User: The target is ribosomal RNA small subunit methyltransferase G from Thermodesulfobium: MIKDDIFFDGQKFNLLFKKYLSNFTKYLDEISLYSEKLFLYNKRHSLVSFNSVEEFFFKHVYDSLFPTVLCPDFFSTKEFLDIGTGAGIPGLILSICFPESLWILLEPKYKRVIFLEGVILELDIKNAIVFQERLENLKEIPERVISRATFPLKKMFLTLKKQHNLTVGLWIGKTFDNSILEKFNYEVFNYTLPEGFGTRKFLLVKF

The starting binder is a nanobody: DVQLQASGGGSVQAGGSLRLSCVASQNGLDFLFRGWYRQVPGSQRERVALINQDHINYAGSVEGRFTISRDNAKNSIYLQMNNLKPEDSAVYYCRALYSNFYWGQGTQVTVSS

The two are predicted to dock like this:
């Protein structure tokens, strides 16, 4: 999908941010700059799906940050692994807004790694590290794991079962297969994106 | 596989200093990060200091008192701990990210008042 007619309207983005994410306003300049770079990258690579600045803001930026309001204790640890970070959603956005934590952005695809490292360098982000590797090859990973996965949850859970003392935070769509949760201690947080952009779920799973 | 060996722990009175060392088993590795964590019994390991390329990050509780450094020729990182306090008593671990995540074995630091 190519979005040649969608440009980054920084004024509109900033107004939405101040209105709906007012407690993160001190990070607005960095998030806005990241968003502008992502819009340019997305014209050629179609990494993230959106049809307007409003859709991008609510479905990606707001959605990344809102679970931190719902589950502040989960996000108060010092080290996170973002599985399949892609364009840095949610992990890079979170790294900007939570500079006291370390964010390891796991992304196996080289072109995405180059994009992420470019943003980190230009914004001088000191607490995010891009790691080009596949999850199944890892051990001793951070005890806090997040994912807004394009990867099937079943495969990710089978891989993560090999690890110890994990709590995993998942942005999941409107439907998910509850059967994969039968052997886990978990908690579901339902929320609605403003302006009719839909219902979301955030899932905490203890491994 | 990379092995990390931490050393330099010991007992010291409050106000004293210690220097920890962590040597990687293989020379010439370009680590994504290396750092120091510490653990008091019954608690999770907490970050103390790390080096990510040219960026250095400290936990607030140690900033101004501890200094992380590296010596690539010796394949090592160090933690200079000055003005030590009893609350700095812990097992100190080095951690690294290269081809995977790695922990070193711990070295005990005990600070007595």

Where does it sit?

Advisor: It covers hydrophobic strand residues of the target, Leu102, Ile104, Ile129 and Phe131, and reaches target Glu79 and the loops around Lys126 and Lys139. Numbering runs sequentially along each chain, without an antibody scheme. All structures and outcomes here are computed predictions, not measurements.

User: What happens with H55Y/N100Q in the binder?

Advisor: Predicted binding is stronger, and this variant becomes the parent sequence. In CDR2, Tyr55 keeps histidine's contact with target Lys126 and adds a hydrogen bond to the backbone of target Ala128. In CDR3, the longer Gln100 preserves asparagine's hydrogen bonds to the target backbone at Asn137 and Lys139. Either edit could account for the gain.

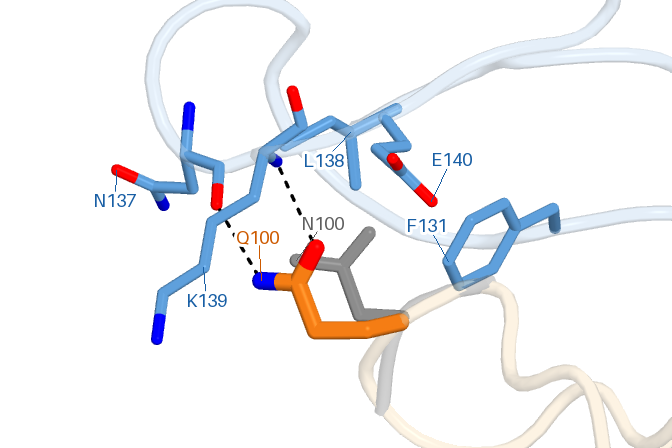
N100Q, with the old side chain gray, the new one orange, and target residues including Asn137, Leu138 and Lys139 blue. In every panel, a dashed line is a polar contact in that particular model; the description keeps to bonds found in a majority of the models.

User: And N52Q/Q100N on that parent?

Advisor: It scores far below the parent sequence. Binder Asn52 only grazes target Ile129, while Gln100 bonds to the target backbone. The variant cannot be placed reliably, so no new contacts explain the drop.

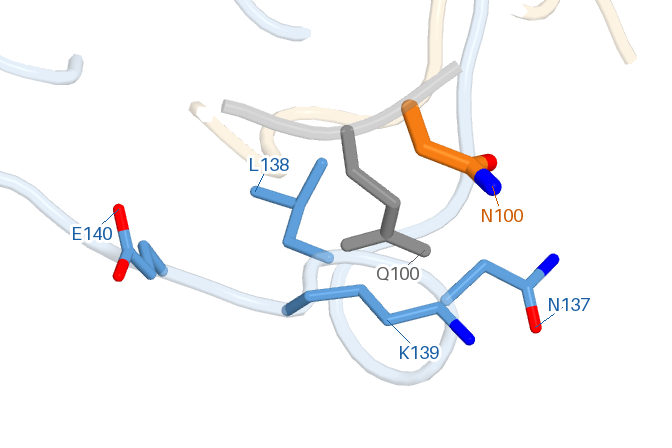
Q100N beside target Asn137, Leu138, Lys139 and Glu140.

User: What about Q53R/Y55N?

Advisor: Predicted affinity is higher, and both edits carry forward. Binder position 53 has no stable target contact as glutamine or arginine. Asn55 still rests against target Lys126 but lacks tyrosine's backbone hydrogen bond, so the contacts leave the gain unexplained.

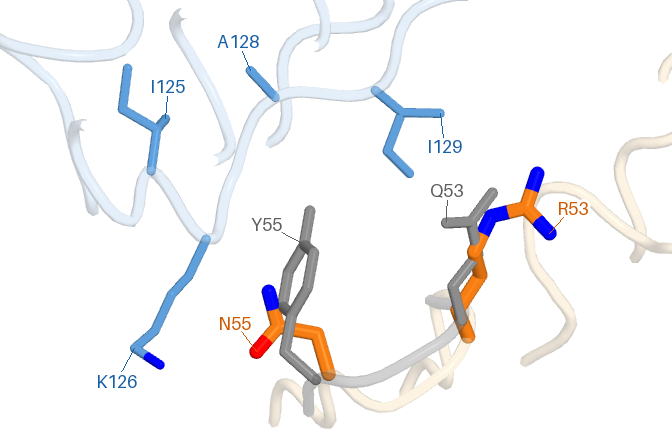
Y55N and Q53R, shown with target Lys126, Ala128 and Ile129.

User: How does N55F/F101L fare?

Advisor: Predicted binding is weaker. Binder Phe55 adds target Ile129 to the existing Lys126 contact. In CDR3, Leu101 retains phenylalanine's contacts with target Ile104, Ile141 and Pro142 but loses Phe131. Losing that aromatic pairing may be the cost, though the edits are not separated.

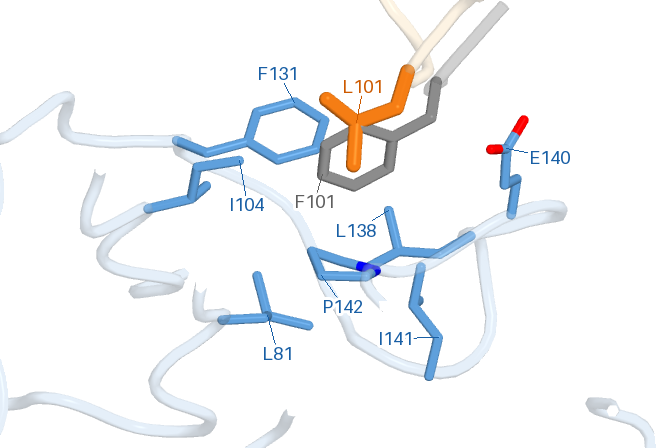
F101L among target Ile104, Phe131, Ile141 and Pro142.

User: What does F33D/R95K do?

Advisor: Predicted affinity is much lower, with no dependable pose. In the parent sequence, Phe33 of CDR1 lies against target Ile129, and Arg95 of CDR3 forms a salt bridge with target Glu79. Aspartate would bring charge to a hydrophobic surface, while lysine keeps the positive charge but lacks arginine's reach and forked hydrogen bonding. Either could hurt.

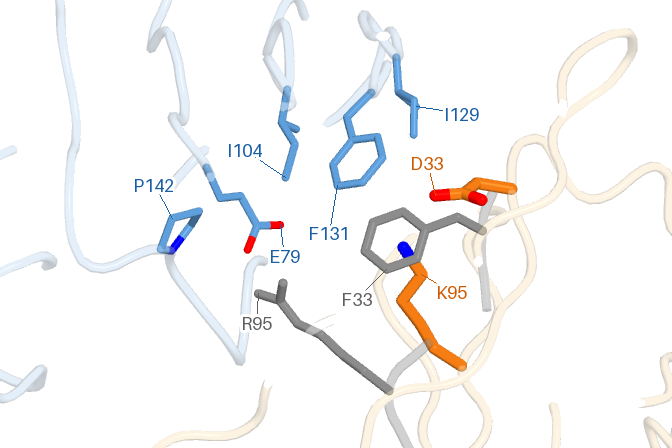
F33D and R95K with target Glu79, Ile104 and Ile129.

User: And F33V/S99W?

Advisor: This variant scores far below the parent sequence, and its placement is uncertain. Valine may be too short to replace binder Phe33 against target Ile129. Binder Ser99 only skims target Phe131 and Leu138, and a bulky tryptophan might disturb CDR3.

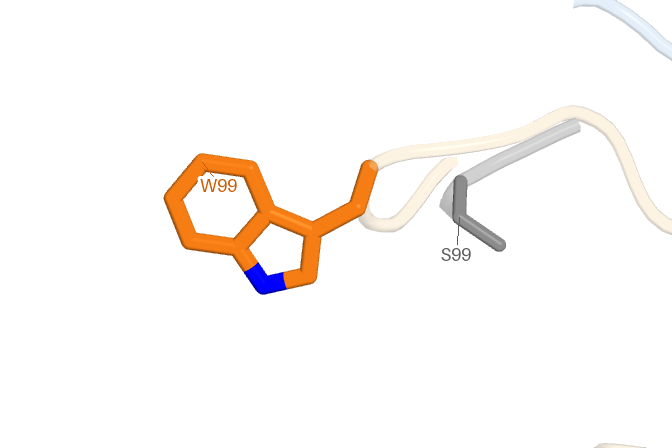
S99W, with no target residue near enough to be drawn.

User: What comes of L32W/F101V?

Advisor: Predicted binding is far weaker, and no reliable complex emerges. Binder Leu32 and Phe101 both meet target Phe131 in the parent sequence, with Phe101 also reaching target Ile104, Ile141 and Pro142. Enlarging one while shrinking the other plausibly spoils the fit, even though both remain hydrophobic.

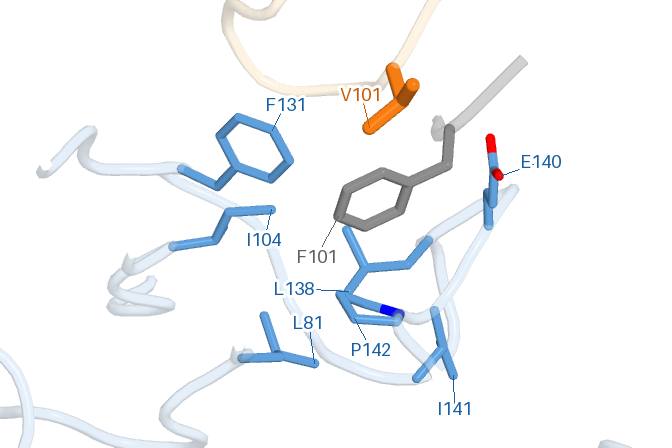
F101V amid target Ile104, Phe131, Ile141 and Pro142.

User: How about N57T/Q100N?

Advisor: It scores below the parent sequence. Binder Thr57 gains a contact with target Lys126, where asparagine has no steady partner. Binder Asn100 keeps the backbone hydrogen bonds and adds packing against target Lys139. These added contacts do not explain the decline.

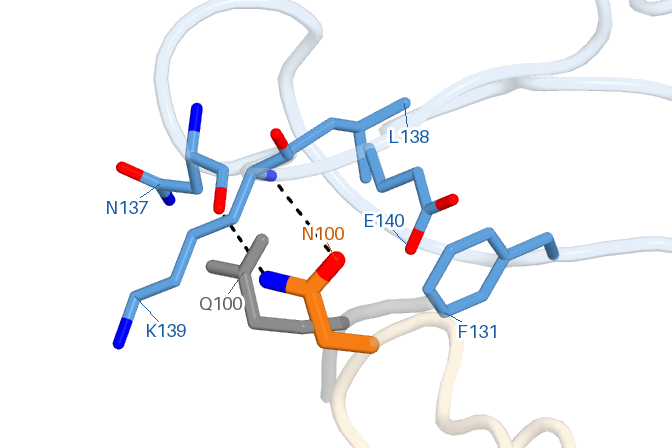
Q100N next to target Asn137, Leu138 and Lys139.

User: And N55D/Q100N?

Advisor: Predicted affinity is far lower, with no trustworthy pose. The edits put a negative charge where binder Asn55 meets target Lys126 and shorten the amide that bonds to target Asn137 and Lys139. The previous variant shares Q100N and loses less, which casts suspicion on Asp55.

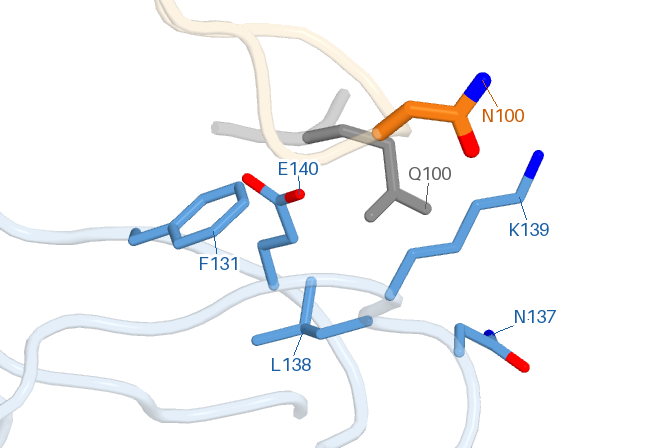
Q100N overlaid on the parent's pose, with target Asn137, Leu138 and Lys139.

User: What does N55E do alone?

Advisor: Predicted binding is much weaker. Binder Glu55 loses asparagine's contact with target Lys126, finds no lasting replacement, and the pose shifts. An acid might seem suited to a neighbouring lysine, but this target loop also carries Asp124, so charge repulsion is a possible cause.

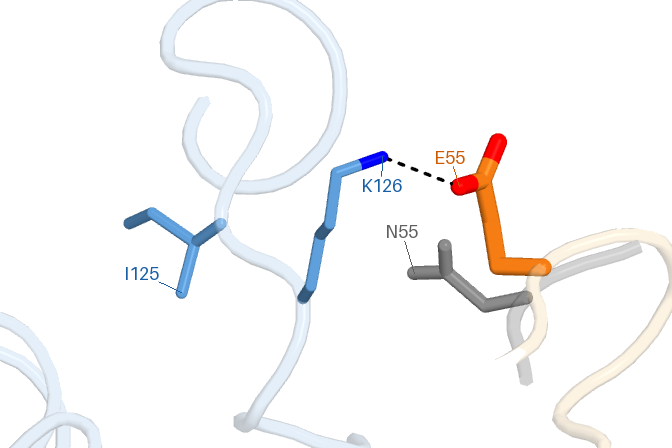
N55E near target Ile125 and Lys126.

User: What about F33S/S99V?

Advisor: Predicted affinity is lower. Binder Ser33 only brushes target Ile129, against which phenylalanine packs. Binder Val99 remains peripheral, like serine, lightly touching target Phe131, Leu138 and now Glu133. Lost hydrophobic packing at position 33 seems the likelier cause.

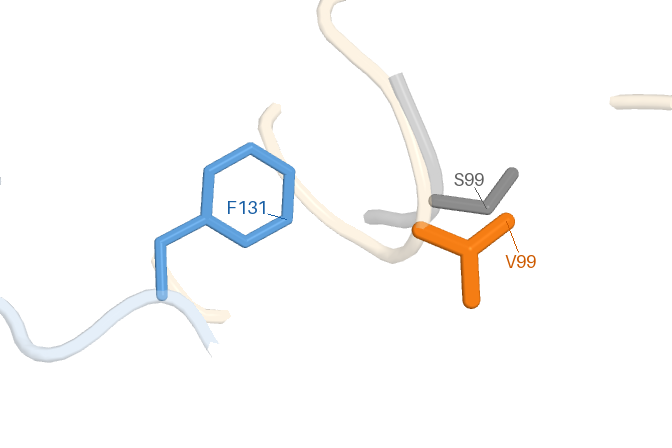
S99V beside target Phe131.

User: How does N55H/S99N compare?

Advisor: It scores above the parent sequence and replaces it. Binder His55, the starting residue, keeps the contact with target Lys126 and now hydrogen-bonds to target Asp124. Binder Asn99 makes only glancing contact with target Phe131, Glu133 and Leu138. Histidine donating a hydrogen bond to the acid is a plausible benefit, though Asn99 may contribute.

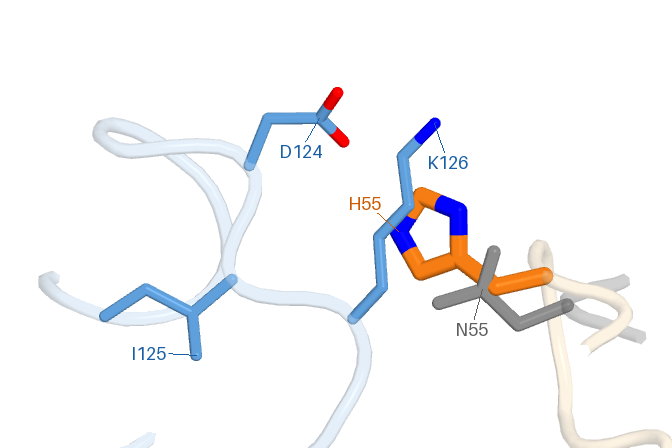
N55H with target Asp124, Ile125 and Lys126.

User: What happens with F33Y/R95G?

Advisor: Predicted binding is far weaker, and the binder has no well-defined placement. In this parent, Phe33 contacts target Leu102, Ile104 and Ile129, a nonpolar setting that may not accommodate tyrosine's hydroxyl. Glycine at binder position 95 removes the side chain that pairs with target Glu79.

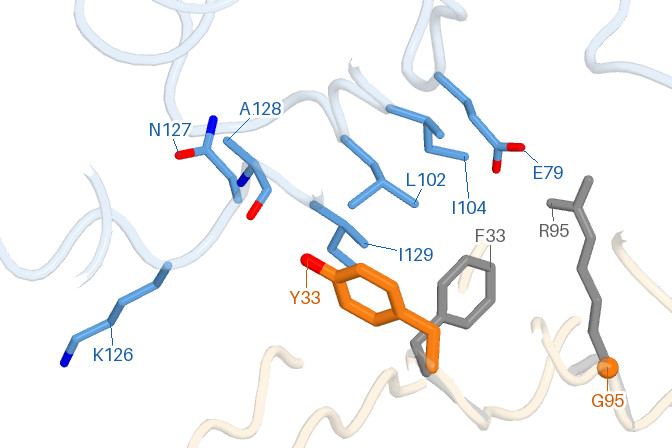
F33Y and R95G overlaid on the parent's pose, with target Glu79, Leu102, Ile104 and Ile129.

User: And R95G/Y98R?

Advisor: It scores far below the parent sequence, without a credible pose. Binder Tyr98 only grazes target Phe131, and an arginine there evidently does not rescue a design lacking Arg95. Losing the salt bridge to target Glu79 is a recurring suspect, although these variants do not isolate it.

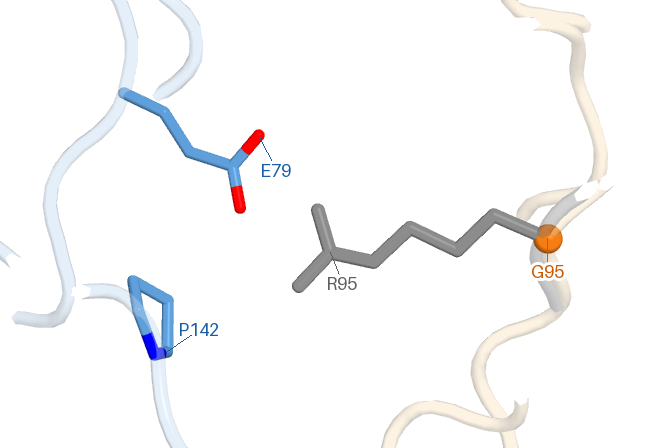
R95G overlaid on the parent's pose, with target Glu79 and Pro142.

User: What does N57T do alone?

Advisor: Predicted affinity is higher, and Thr57 joins the parent sequence. It trades asparagine's hydrogen bond to the backbone of target Lys126, present in this parent, for a light touch. Elsewhere, binder Arg47 gains a salt bridge with target Glu79, and binder Leu97 settles against target Ile104, so the benefit may be indirect. This also suggests that Q100N is the liability in N57T/Q100N, though the parents differ.

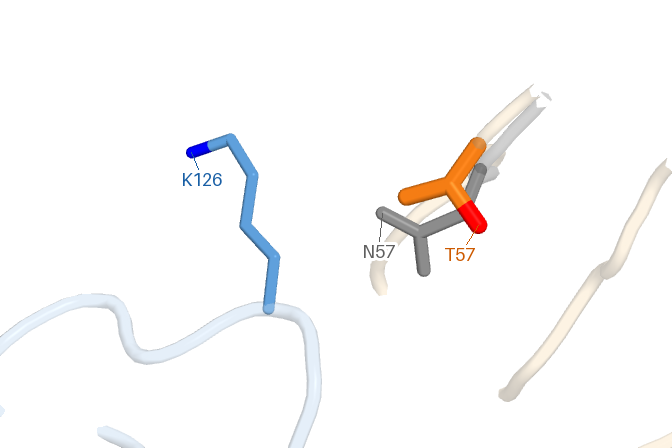
N57T beside target Lys126.

User: How about L50F/F101V?

Advisor: Predicted binding is much weaker. Binder Phe50 loses leucine's contact with target Leu102, while Val101 touches target Phe131 and Glu140 but gives up Ile104, Ile141 and Pro142. The pose shifts: binder Arg53 pairs with target Asp124, binder Phe33 leaves target Ile104 for Asn127 and Ala128, and binder Leu32 leaves target Phe131. The new salt bridge apparently cannot offset the disrupted hydrophobic packing.

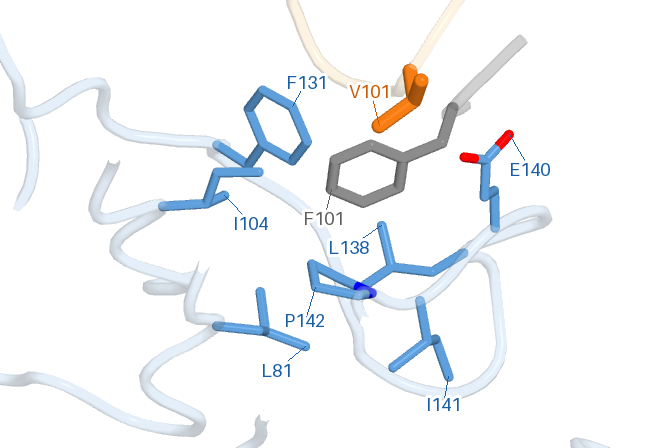
F101V with target Ile104, Phe131, Glu140, Ile141 and Pro142.

User: And N52P/H55N?

Advisor: Predicted affinity is far lower, and the pose is unresolved. Binder Asn52 only skims target Lys126 and Ile129, but proline could distort the CDR2 backbone. H55N removes the histidine that bonds to target Asp124. Since an earlier parent tolerates Asn55, proline is the likelier problem.

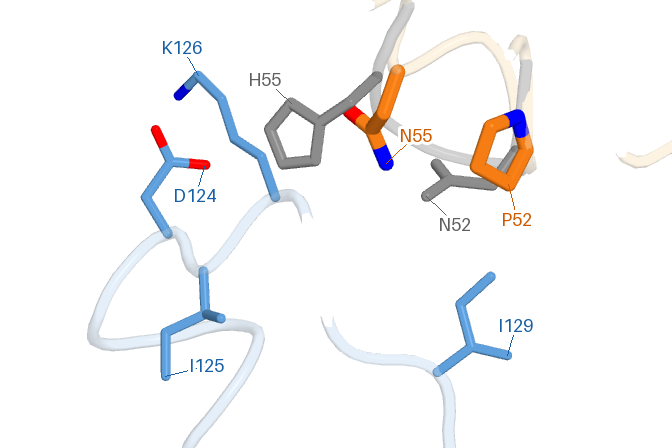
H55N and N52P overlaid on the parent's pose, with target Asp124, Lys126 and Ile129.

User: Which design ranks highest overall?

Advisor: The one differing from the start by Q53R/N57T/S99N/N100Q. It scores far above the starting binder, and its interface is predicted with confidence.

Its sequence is: DVQLQASGGGSVQAGGSLRLSCVASQNGLDFLFRGWYRQVPGSQRERVALINRDHITYAGSVEGRFTISRDNAKNSIYLQMNNLKPEDSAVYYCRALYNQFYWGQGTQVTVSS

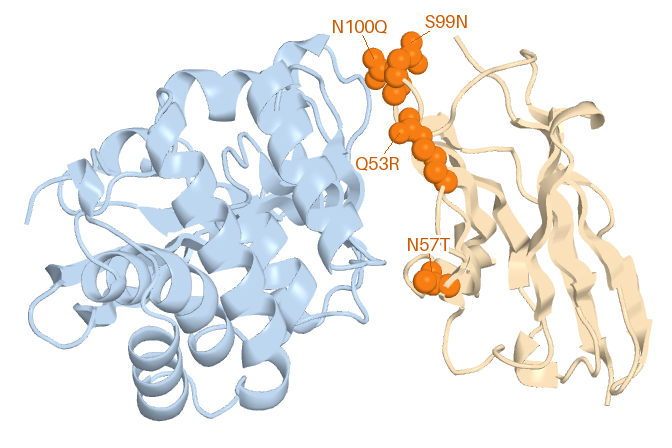
The whole final complex, with the target pale blue, the binder pale orange, and side chains that differ from the start as orange spheres.

User: What does this target want from a binder?

Advisor: The predictions favor a closely fitted hydrophobic centre: binder Phe33 and Phe101, supported by Leu32, Leu50 and Leu97, covering target Leu102, Ile104, Ile129, Phe131, Ile141 and Pro142. Around it they favor polar partners. Binder Arg95 and Arg47 form salt bridges with target Glu79, which also accepts a hydrogen bond from binder Tyr37. Binder His55 bonds to target Asp124, the amide of binder Gln100 holds the target backbone at Asn137 and Lys139, and binder Asp1 pairs with that lysine. Threonine is preferred to asparagine at binder position 57, despite little direct contact.

The predictions argue against an acid at binder position 55, with glutamate the clearest case. On the less direct evidence of paired edits, they also disfavor smaller or more polar replacements for Phe33, smaller ones for Phe101, loss of Arg95, extra bulk at 32 or 50, and glutamine or proline at 52.